The target is RsfS, a bacterial ribosomal silencing factor. Its binding site is a patch of β-sheet bordered by loops and a helical stretch, with aromatic side chains lying among charged ones.

Target sequence: MIDFRKLAKESAEIIKEKKGKNILILDVRKISDFTDYLVIASGTSDTHIKTLLNEIDQRLPVNSYKKEIKSKSNWVVLDYGGFVVHIFHEVARKYFNLESNWAKAKEVKIKKRATKRK

The starting design is a 66-residue minibinder with two helices: MLSEEERREKREIYHQSNDKQFEATQRLIEKLAAAPGLSDEEIEALLADKDEEVKAILLAYARAQQ

A model of the two together, with the target as the first chain:
Amino acid sequence: MIDFRKLAKESAEIIKEKKGKNILILDVRKISDFTDYLVIASGTSDTHIKTLLNEIDQRLPVNSYKKEIKSKSNWVVLDYGGFVVHIFHEVARKYFNLESNWAKAKEVKIKKRATKRK
Amino acid sequence: MLSEEERREKREIYHQSNDKQFEATQRLIEKLAAAPGLSDEEIEALLADKDEEVKAILLAYARAQQ
Repeated sequence: MIDFRKLAKESAEIIKEKKGKNILILDVRKISDFTDYLVIASGTSDTHIKTLLNEIDQRLPVNSYKKEIKSKSNWVVLDYGGFVVHIFHEVARKYFNLESNWAKAKEVKIKKRATKRK
Repeated sequence: MLSEEERREKREIYHQSNDKQFEATQRLIEKLAAAPGLSDEEIEALLADKDEEVKAILLAYARAQQ
């Protein structure tokens, strides 16, 4: 049995290790019938975003159903079925605001290294 | 509960919907960046269906393209 919660957290850890920003895991199992988790994060450049994509793709012990680089690397997607990873350029993250479509989802906590208060 | 294939099909619809929304926003940014002389009122009309925070982000980003 594939543990998609664990794999979503592993992808977030890789993103964090490679200096991805604003990493969010949403548990959408109660409000979605097509996936279980969404991982949403930001990168600082098109090169950085591609690096994050490639690191996840190479290091996770599962293959994605879909790997897409969109809009000149302002947005990349990895679809693993039981979770979907979205990485945006930080400006695109703000104006597209994908997570606002999922306001009722529960956040899966990630152990943060540089803890800012709250 | 949906089968794996049914879930995949719904996920494709999800991806396509996201793509369309993102592309529409990018086209709007391009219009704003390419439209010299638009008044604040004309820009407001183009952005009428957006939150105030999103309007501010779109305007700032569009102006930065020039």

Binder helix 1 makes most of the starting contacts. It runs from the target loop containing Asp33 and Phe34, across the sheet at Asp79, His86 and Trp75, to the target's helical residues Tyr95 and Phe96. Binder helix 2 also touches that helical region. All structures and binding changes described here come from computational prediction, not from laboratory measurement.

## Trial 1: Y14W+Y61F

With Y14W+Y61F, the binder is predicted to bind more weakly than the starting design. Binder Tyr14, in helix 1, sits against target Phe34, His86 and Trp102 and hydrogen-bonds to His86. Tryptophan also reaches target Leu38 and Val84, but loses that bond. On helix 2, Phe61 keeps target Val91 and adds Tyr95. The hydrogen bond may be worth more than the extra nonpolar contact, though the two substitutions cannot be judged separately.

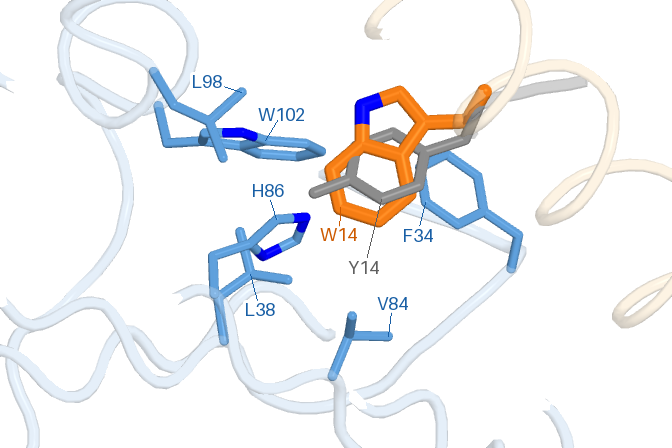
Y14W among target Phe34, His86 and Trp102, with the old side chain in gray, the new one in orange and target residues in blue. The close-ups each come from a single predicted structure, whose polar contacts are dashed; the text follows the consensus of the predictions, so the two can differ.

## Trial 2: N18I+F22Q

N18I+F22Q ranks worse than the starting design. Both positions lie in helix 1, and Ile18 touches target Trp75 just as asparagine does. Binder Phe22 nestles among target Ser71, Trp75, Phe88, Ala92 and Phe96, whereas glutamine keeps only Trp75, hydrogen-bonding to its backbone. A polar amide is probably a poor replacement for a ring in these largely aromatic surroundings.

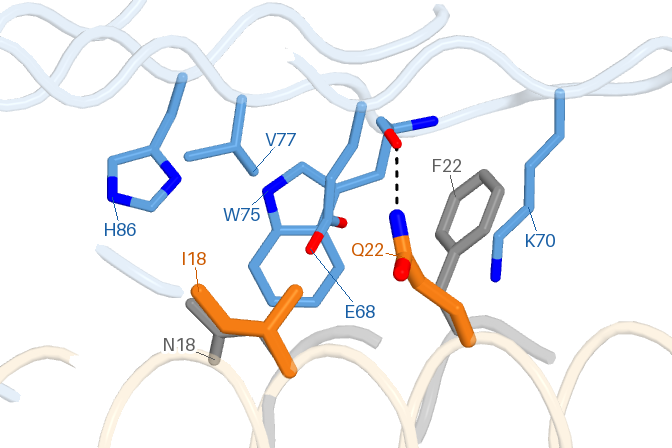
N18I and F22Q near target Lys70, Trp75 and Val77, with the old binder laid onto the new pose.

## Trial 3: R7W+Y14F

R7W+Y14F is computed to be strongly unfavorable. In the starting design, binder Arg7, early in helix 1, forms a salt bridge with target Asp36 and a hydrogen bond to the Asp33 backbone. Tryptophan lacks the charge that suits this acidic loop, and Phe14 lacks the hydroxyl that bonds to target His86. The variant cannot be placed reliably on the target, so blaming these losses is only an inference from the old contacts.

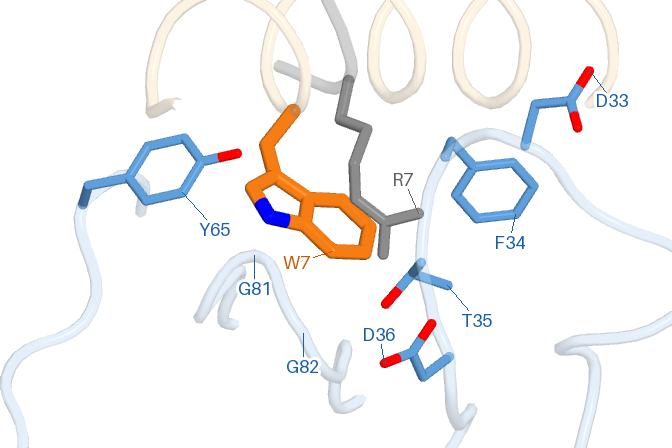
R7W beside target Asp33, Phe34 and Asp36.

## Trial 4: H15R+F22M

H15R+F22M is predicted to diminish binding greatly. Binder His15, in helix 1, hydrogen-bonds to Asp79 on the target's sheet, while the longer arginine pairs with target Glu68 instead. Met22 stays among the target's aromatic residues but offers them no ring. Binder Tyr14 also loses its hold on target His86 and bonds to Trp102, which suggests that the pair unsettles neighboring interactions too.

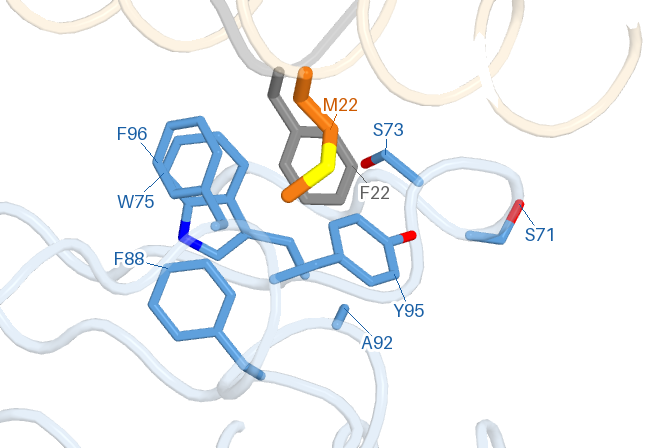
F22M among target Trp75, Phe88, Tyr95 and Phe96.

## Trial 5: H15L+D19N

H15L+D19N ranks worse, leaving the starting design as the best design so far. Leu15 only grazes the target's sheet and cannot hydrogen-bond to Asp79. One turn along the binder helix, Asn19 removes a negative charge near target Glu68, but also gives up the salt bridge with target Lys70. The lost polar pairings plausibly outweigh any relief from repulsion.

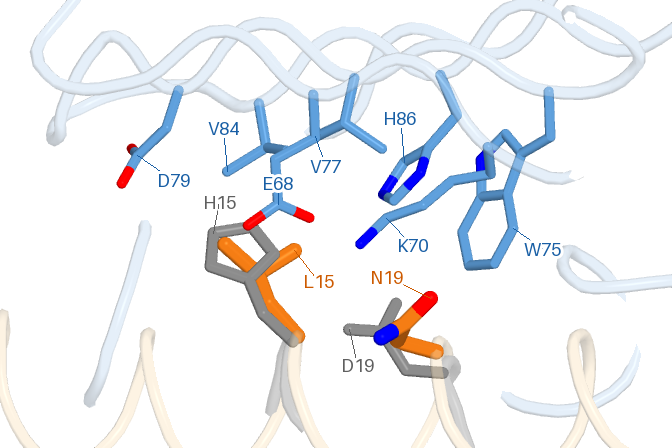
H15L and D19N facing target Glu68, Lys70, Val77 and Asp79.

## Trial 6: Q21R+L58H

Q21R+L58H is predicted to boost binding, and both substitutions are carried forward. In helix 1, Arg21 rests on target Phe96, as glutamine does. In helix 2, His58 gives up leucine's contact with target Tyr95, and binder Ile57 and Tyr61 also lose contacts. Meanwhile binder Asn18, Asp19 and Phe22 gain packing against target Phe96, Lys70 and Asn74, respectively. Helix 1 may be seated better, but the contacts of the substituted residues themselves do not explain the gain.

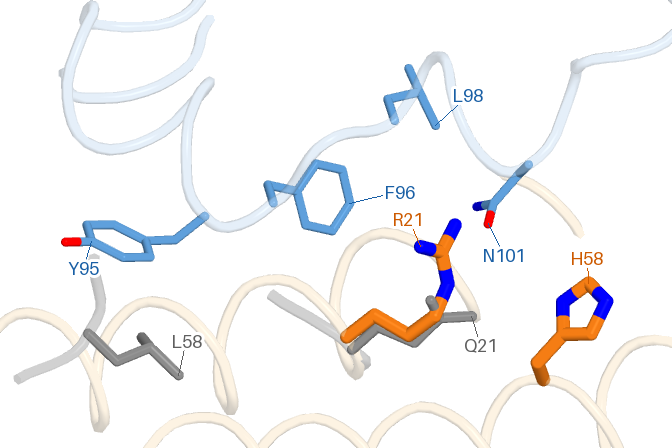
Q21R and L58H with target Tyr95, Phe96 and Asn101.

## Trial 7: K50Y+H58L

The K50Y+H58L variant is predicted to bind more tightly and becomes the best design so far. Tyr50, in helix 2, preserves lysine's hydrogen bond to the backbone of target Tyr95, while the restored Leu58 just brushes target Asn101. Binder Arg21 gains a bond to the backbone of target Phe96, and binder Gln26 now meets target Ser71. A rigid tyrosine may suit this aromatic edge better than a flexible lysine, although the return of leucine could also contribute.

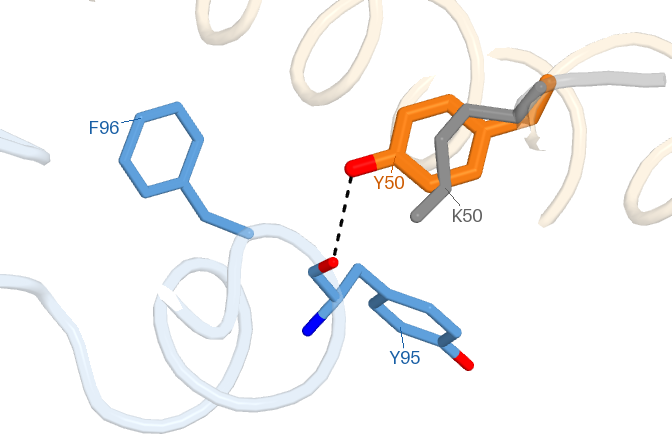
K50Y next to target Tyr95 and Phe96.

## Trial 8: R21K+Q26M+Y50F

R21K+Q26M+Y50F ranks far worse than the best design so far. Lys21 keeps the positive charge but loses arginine's hydrogen bonds to target Asn101 and the Phe96 backbone. Phe50, having no hydroxyl, lets go of target Tyr95. In helix 1, Met26 trades target Ser71 for Asn74 and Ala92, while binder Ile29 loses target Val91 and Ala92. The missing hydrogen bonds are a likely cause, though no substitution is tested alone.

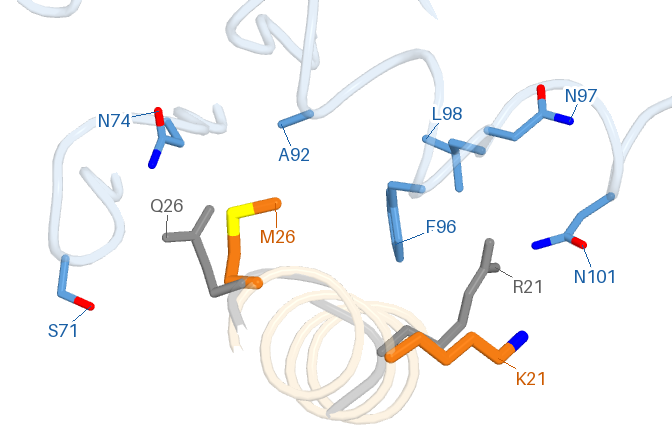
R21K and Q26M with target Ser71, Asn74, Phe96 and Asn101.

## Trial 9: K10R+Q65M

K10R+Q65M ranks about the same, so it is not adopted. Arg10, in helix 1, retains lysine's salt bridge with target Asp33 but loses contact with Phe34. At the end of helix 2, Met65 settles against that same target ring, which glutamine hardly reaches. The loss and gain may cancel, or both may matter little.

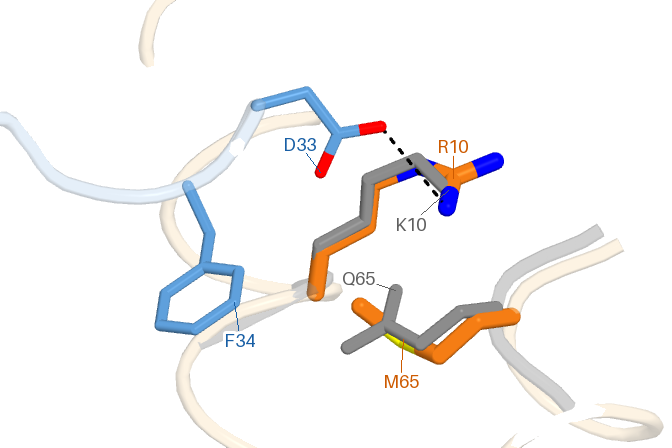
K10R and Q65M beside target Asp33 and Phe34.

## Trial 10: F22Y+Q26M+Q65M

F22Y+Q26M+Q65M is computed to be favorable, and all three join the best design so far. Tyr22 keeps a ring against target Trp75 and Phe96. It leaves target Phe88 and Ala92, but touches Lys70 and hydrogen-bonds to the backbone of Ser71 and Asn74. Binder Met26 lies against target Asn74, and binder Met65 against target Phe34. Tyrosine seems well matched to a spot where aromatic side chains meet exposed loop backbone, but the methionines may share the credit.

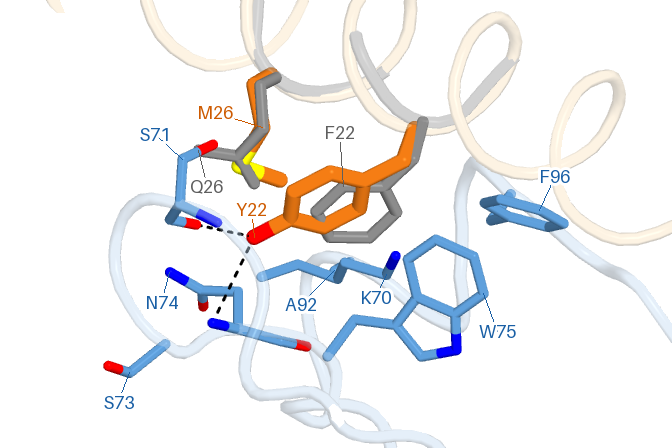
F22Y and Q26M with target Ser71, Asn74, Trp75 and Phe96.

## Trial 11: R21M+Y22L

With R21M+Y22L, the design is predicted to bind much more weakly. Met21 still touches target Phe96, and Leu22 still touches target Trp75 and Phe96. However, the hydrogen bonds from both binder positions disappear: those to target Phe96 and Asn101, and those to the target loop at Ser71 and Asn74. Nonpolar contact alone appears insufficient in this part of helix 1.

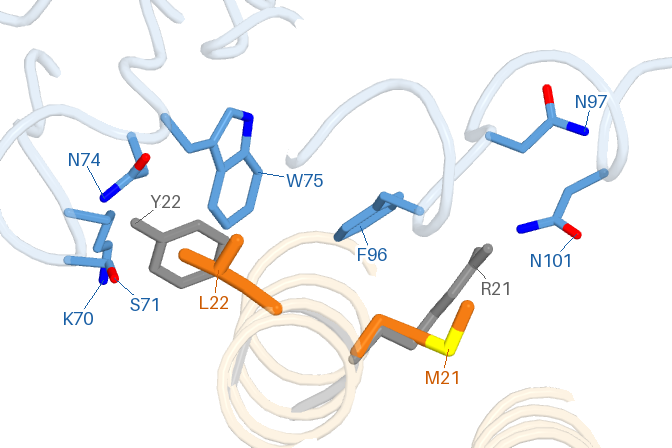
R21M and Y22L with target Ser71, Trp75, Phe96 and Asn101.

## Trial 12: I29A+Y50F

I29A+Y50F is computed to be highly unfavorable. Binder Ile29, late in helix 1, covers target Val91, Ala92 and Tyr95, a nonpolar patch with which the short alanine makes no lasting contact. Phe50 loses both the hydrogen bond and the packing with target Tyr95, and binder Arg21 and Tyr22 shed some hydrogen bonding too. Both substitutions loosen the grip on the same target helix, so their effects may compound.

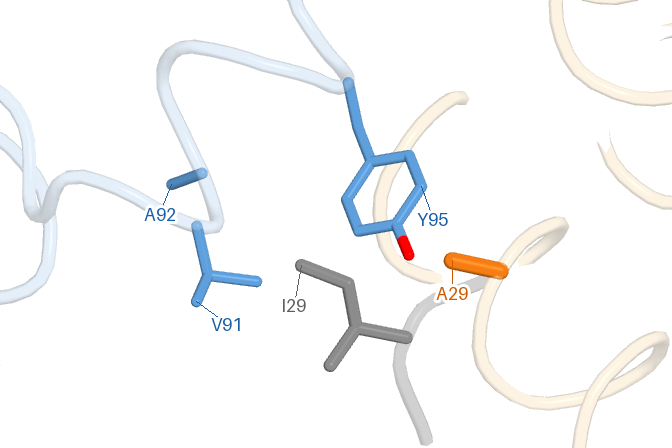
I29A opposite target Val91, Ala92 and Tyr95.

## Trial 13: Y22L+E23Q

Y22L+E23Q is predicted to diminish binding. Leu22 retains much of tyrosine's packing but cannot bond to the backbone of target Ser71 and Asn74. Binder position 23 has little contact with the target in either form, making Y22L the likelier cause. The drop is smaller than in trial 11, which hints that losing binder Arg21 carries its own cost there.

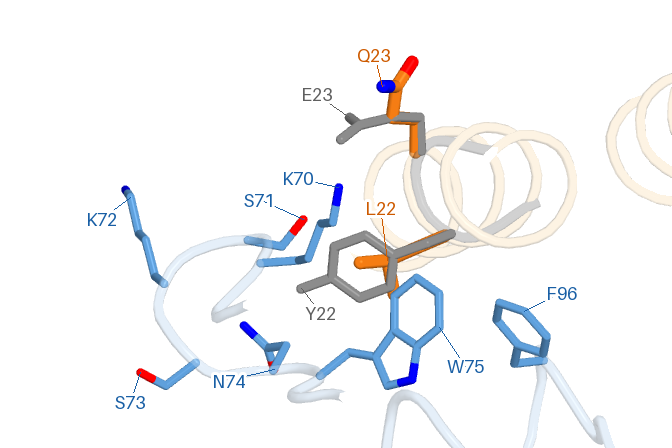
Y22L and E23Q near target Lys70, Ser71, Asn74 and Trp75.

## Trial 14: E4A+D19P+M26G

E4A+D19P+M26G ranks far worse. The substitutions remove the binder side chains that hydrogen-bond to target Tyr65, pair with target Lys70 and lean on target Asn74, respectively. No dependable bound structure emerges, so new contacts cannot be read. Proline interrupts helical hydrogen bonding and glycine makes a backbone more flexible, so helix 1 itself may be destabilized.

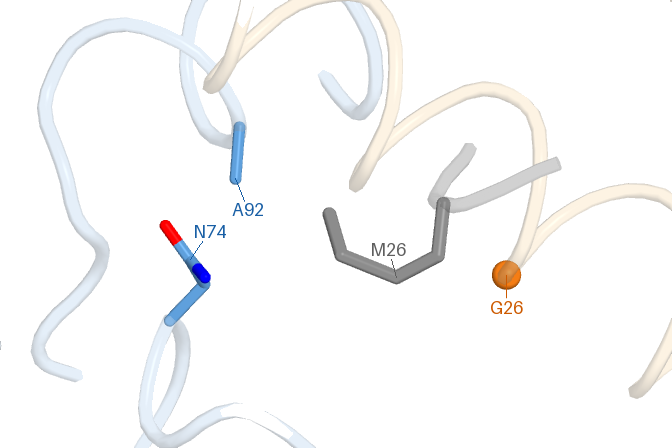
M26G near target Asn74 and Ala92, with the variant laid onto the earlier design's pose.

## Trial 15: E4I+T25V

E4I+T25V is predicted to diminish binding sharply. At the start of helix 1, Ile4 loses glutamate's hydrogen bond to target Tyr65. Further along, Val25 meets target Tyr95 and Phe96, whereas threonine meets Ala92. Binder Asn18 and Arg21 both stop packing against target Phe96, and binder Lys10 leaves target Phe34. These losses may outweigh the new bonds from binder Tyr22 to target Lys72 and Asn74, but either substitution could be responsible.

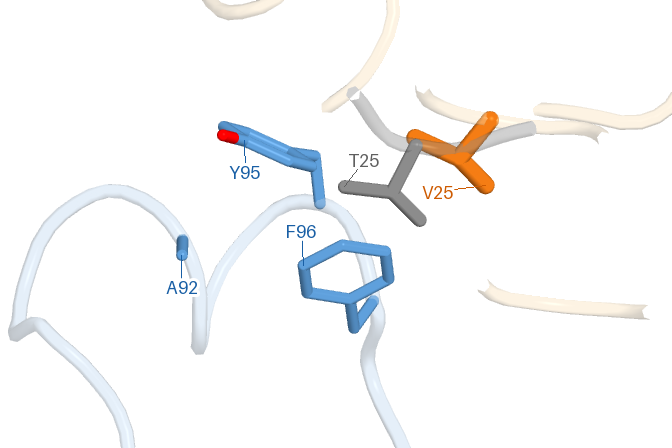
T25V beside target Ala92, Tyr95 and Phe96.

## Trial 16: R7D+I29L

R7D+I29L is computed to be very unfavorable and is not kept. Leu29 touches the same target residues as isoleucine. Asp7, by contrast, loses arginine's salt bridge and backbone hydrogen bond, and brings a negative charge toward target Asp33 and Asp36. Binder Leu2 also slips off target Asp33. Charge reversal is the more plausible explanation, though leucine's different shape could contribute.

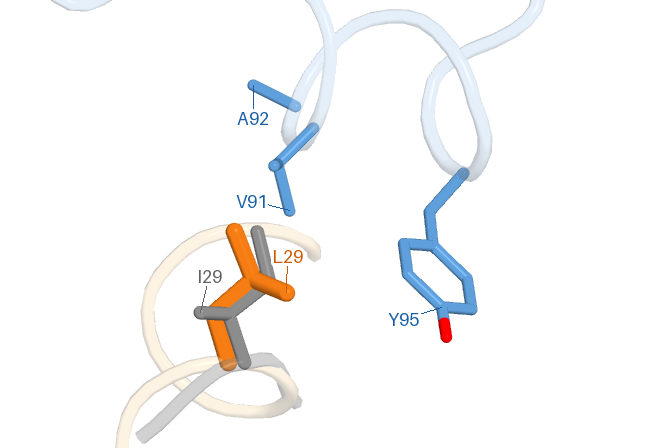
I29L against target Val91, Ala92 and Tyr95.

## The resulting design and what RsfS favors

The best design overall comes from trial 10. It carries Q21R+F22Y+Q26M+K50Y+Q65M, has a confidently modelled interface, and is predicted to bind far more tightly than the start.

Final sequence: MLSEEERREKREIYHQSNDKRYEATMRLIEKLAAAPGLSDEEIEALLADYDEEVKAILLAYARAMQ

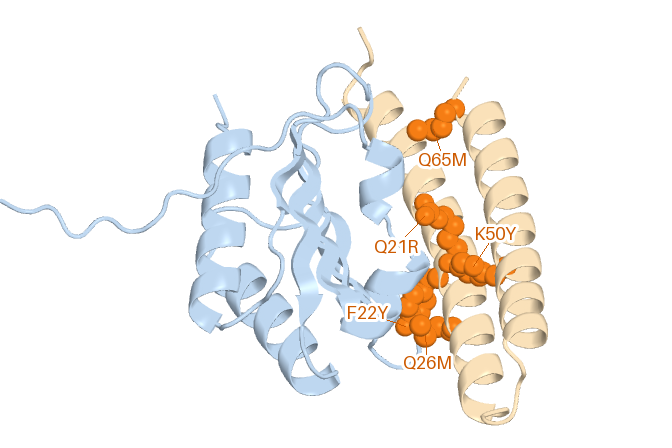
The whole final complex, with the target in pale blue, the binder in pale orange and side chains that differ from the start as orange spheres.

Because every trial changes several residues, preferences at single positions remain inferences. Overall, the predictions favor side chains that both pack and hydrogen-bond. Near the target's acidic Asp33, Asp36 and Asp79, they favor positive charge, supplied by binder Arg7, Lys10 and Arg11, the last of which is never varied. Over the sheet, they favor binder Tyr14 and His15, bonded to target His86 and Asp79. Binder Glu4 and Asp19 supply acidic partners for target Tyr65 and Lys70.

Around target Trp75, Tyr95 and Phe96, the predictions favor binder Arg21, Tyr22 and Tyr50, each combining contact with a ring and a bond to the target backbone. A sizeable nonpolar residue at binder position 29 covers the adjoining helix, while methionines at 26 and 65 add packing of uncertain value. The changes to avoid are removing or reversing the charge at binder position 7, dropping the ring at 22, shrinking 29, trading these hydrogen-bonding groups for purely nonpolar ones, and placing proline or glycine within helix 1.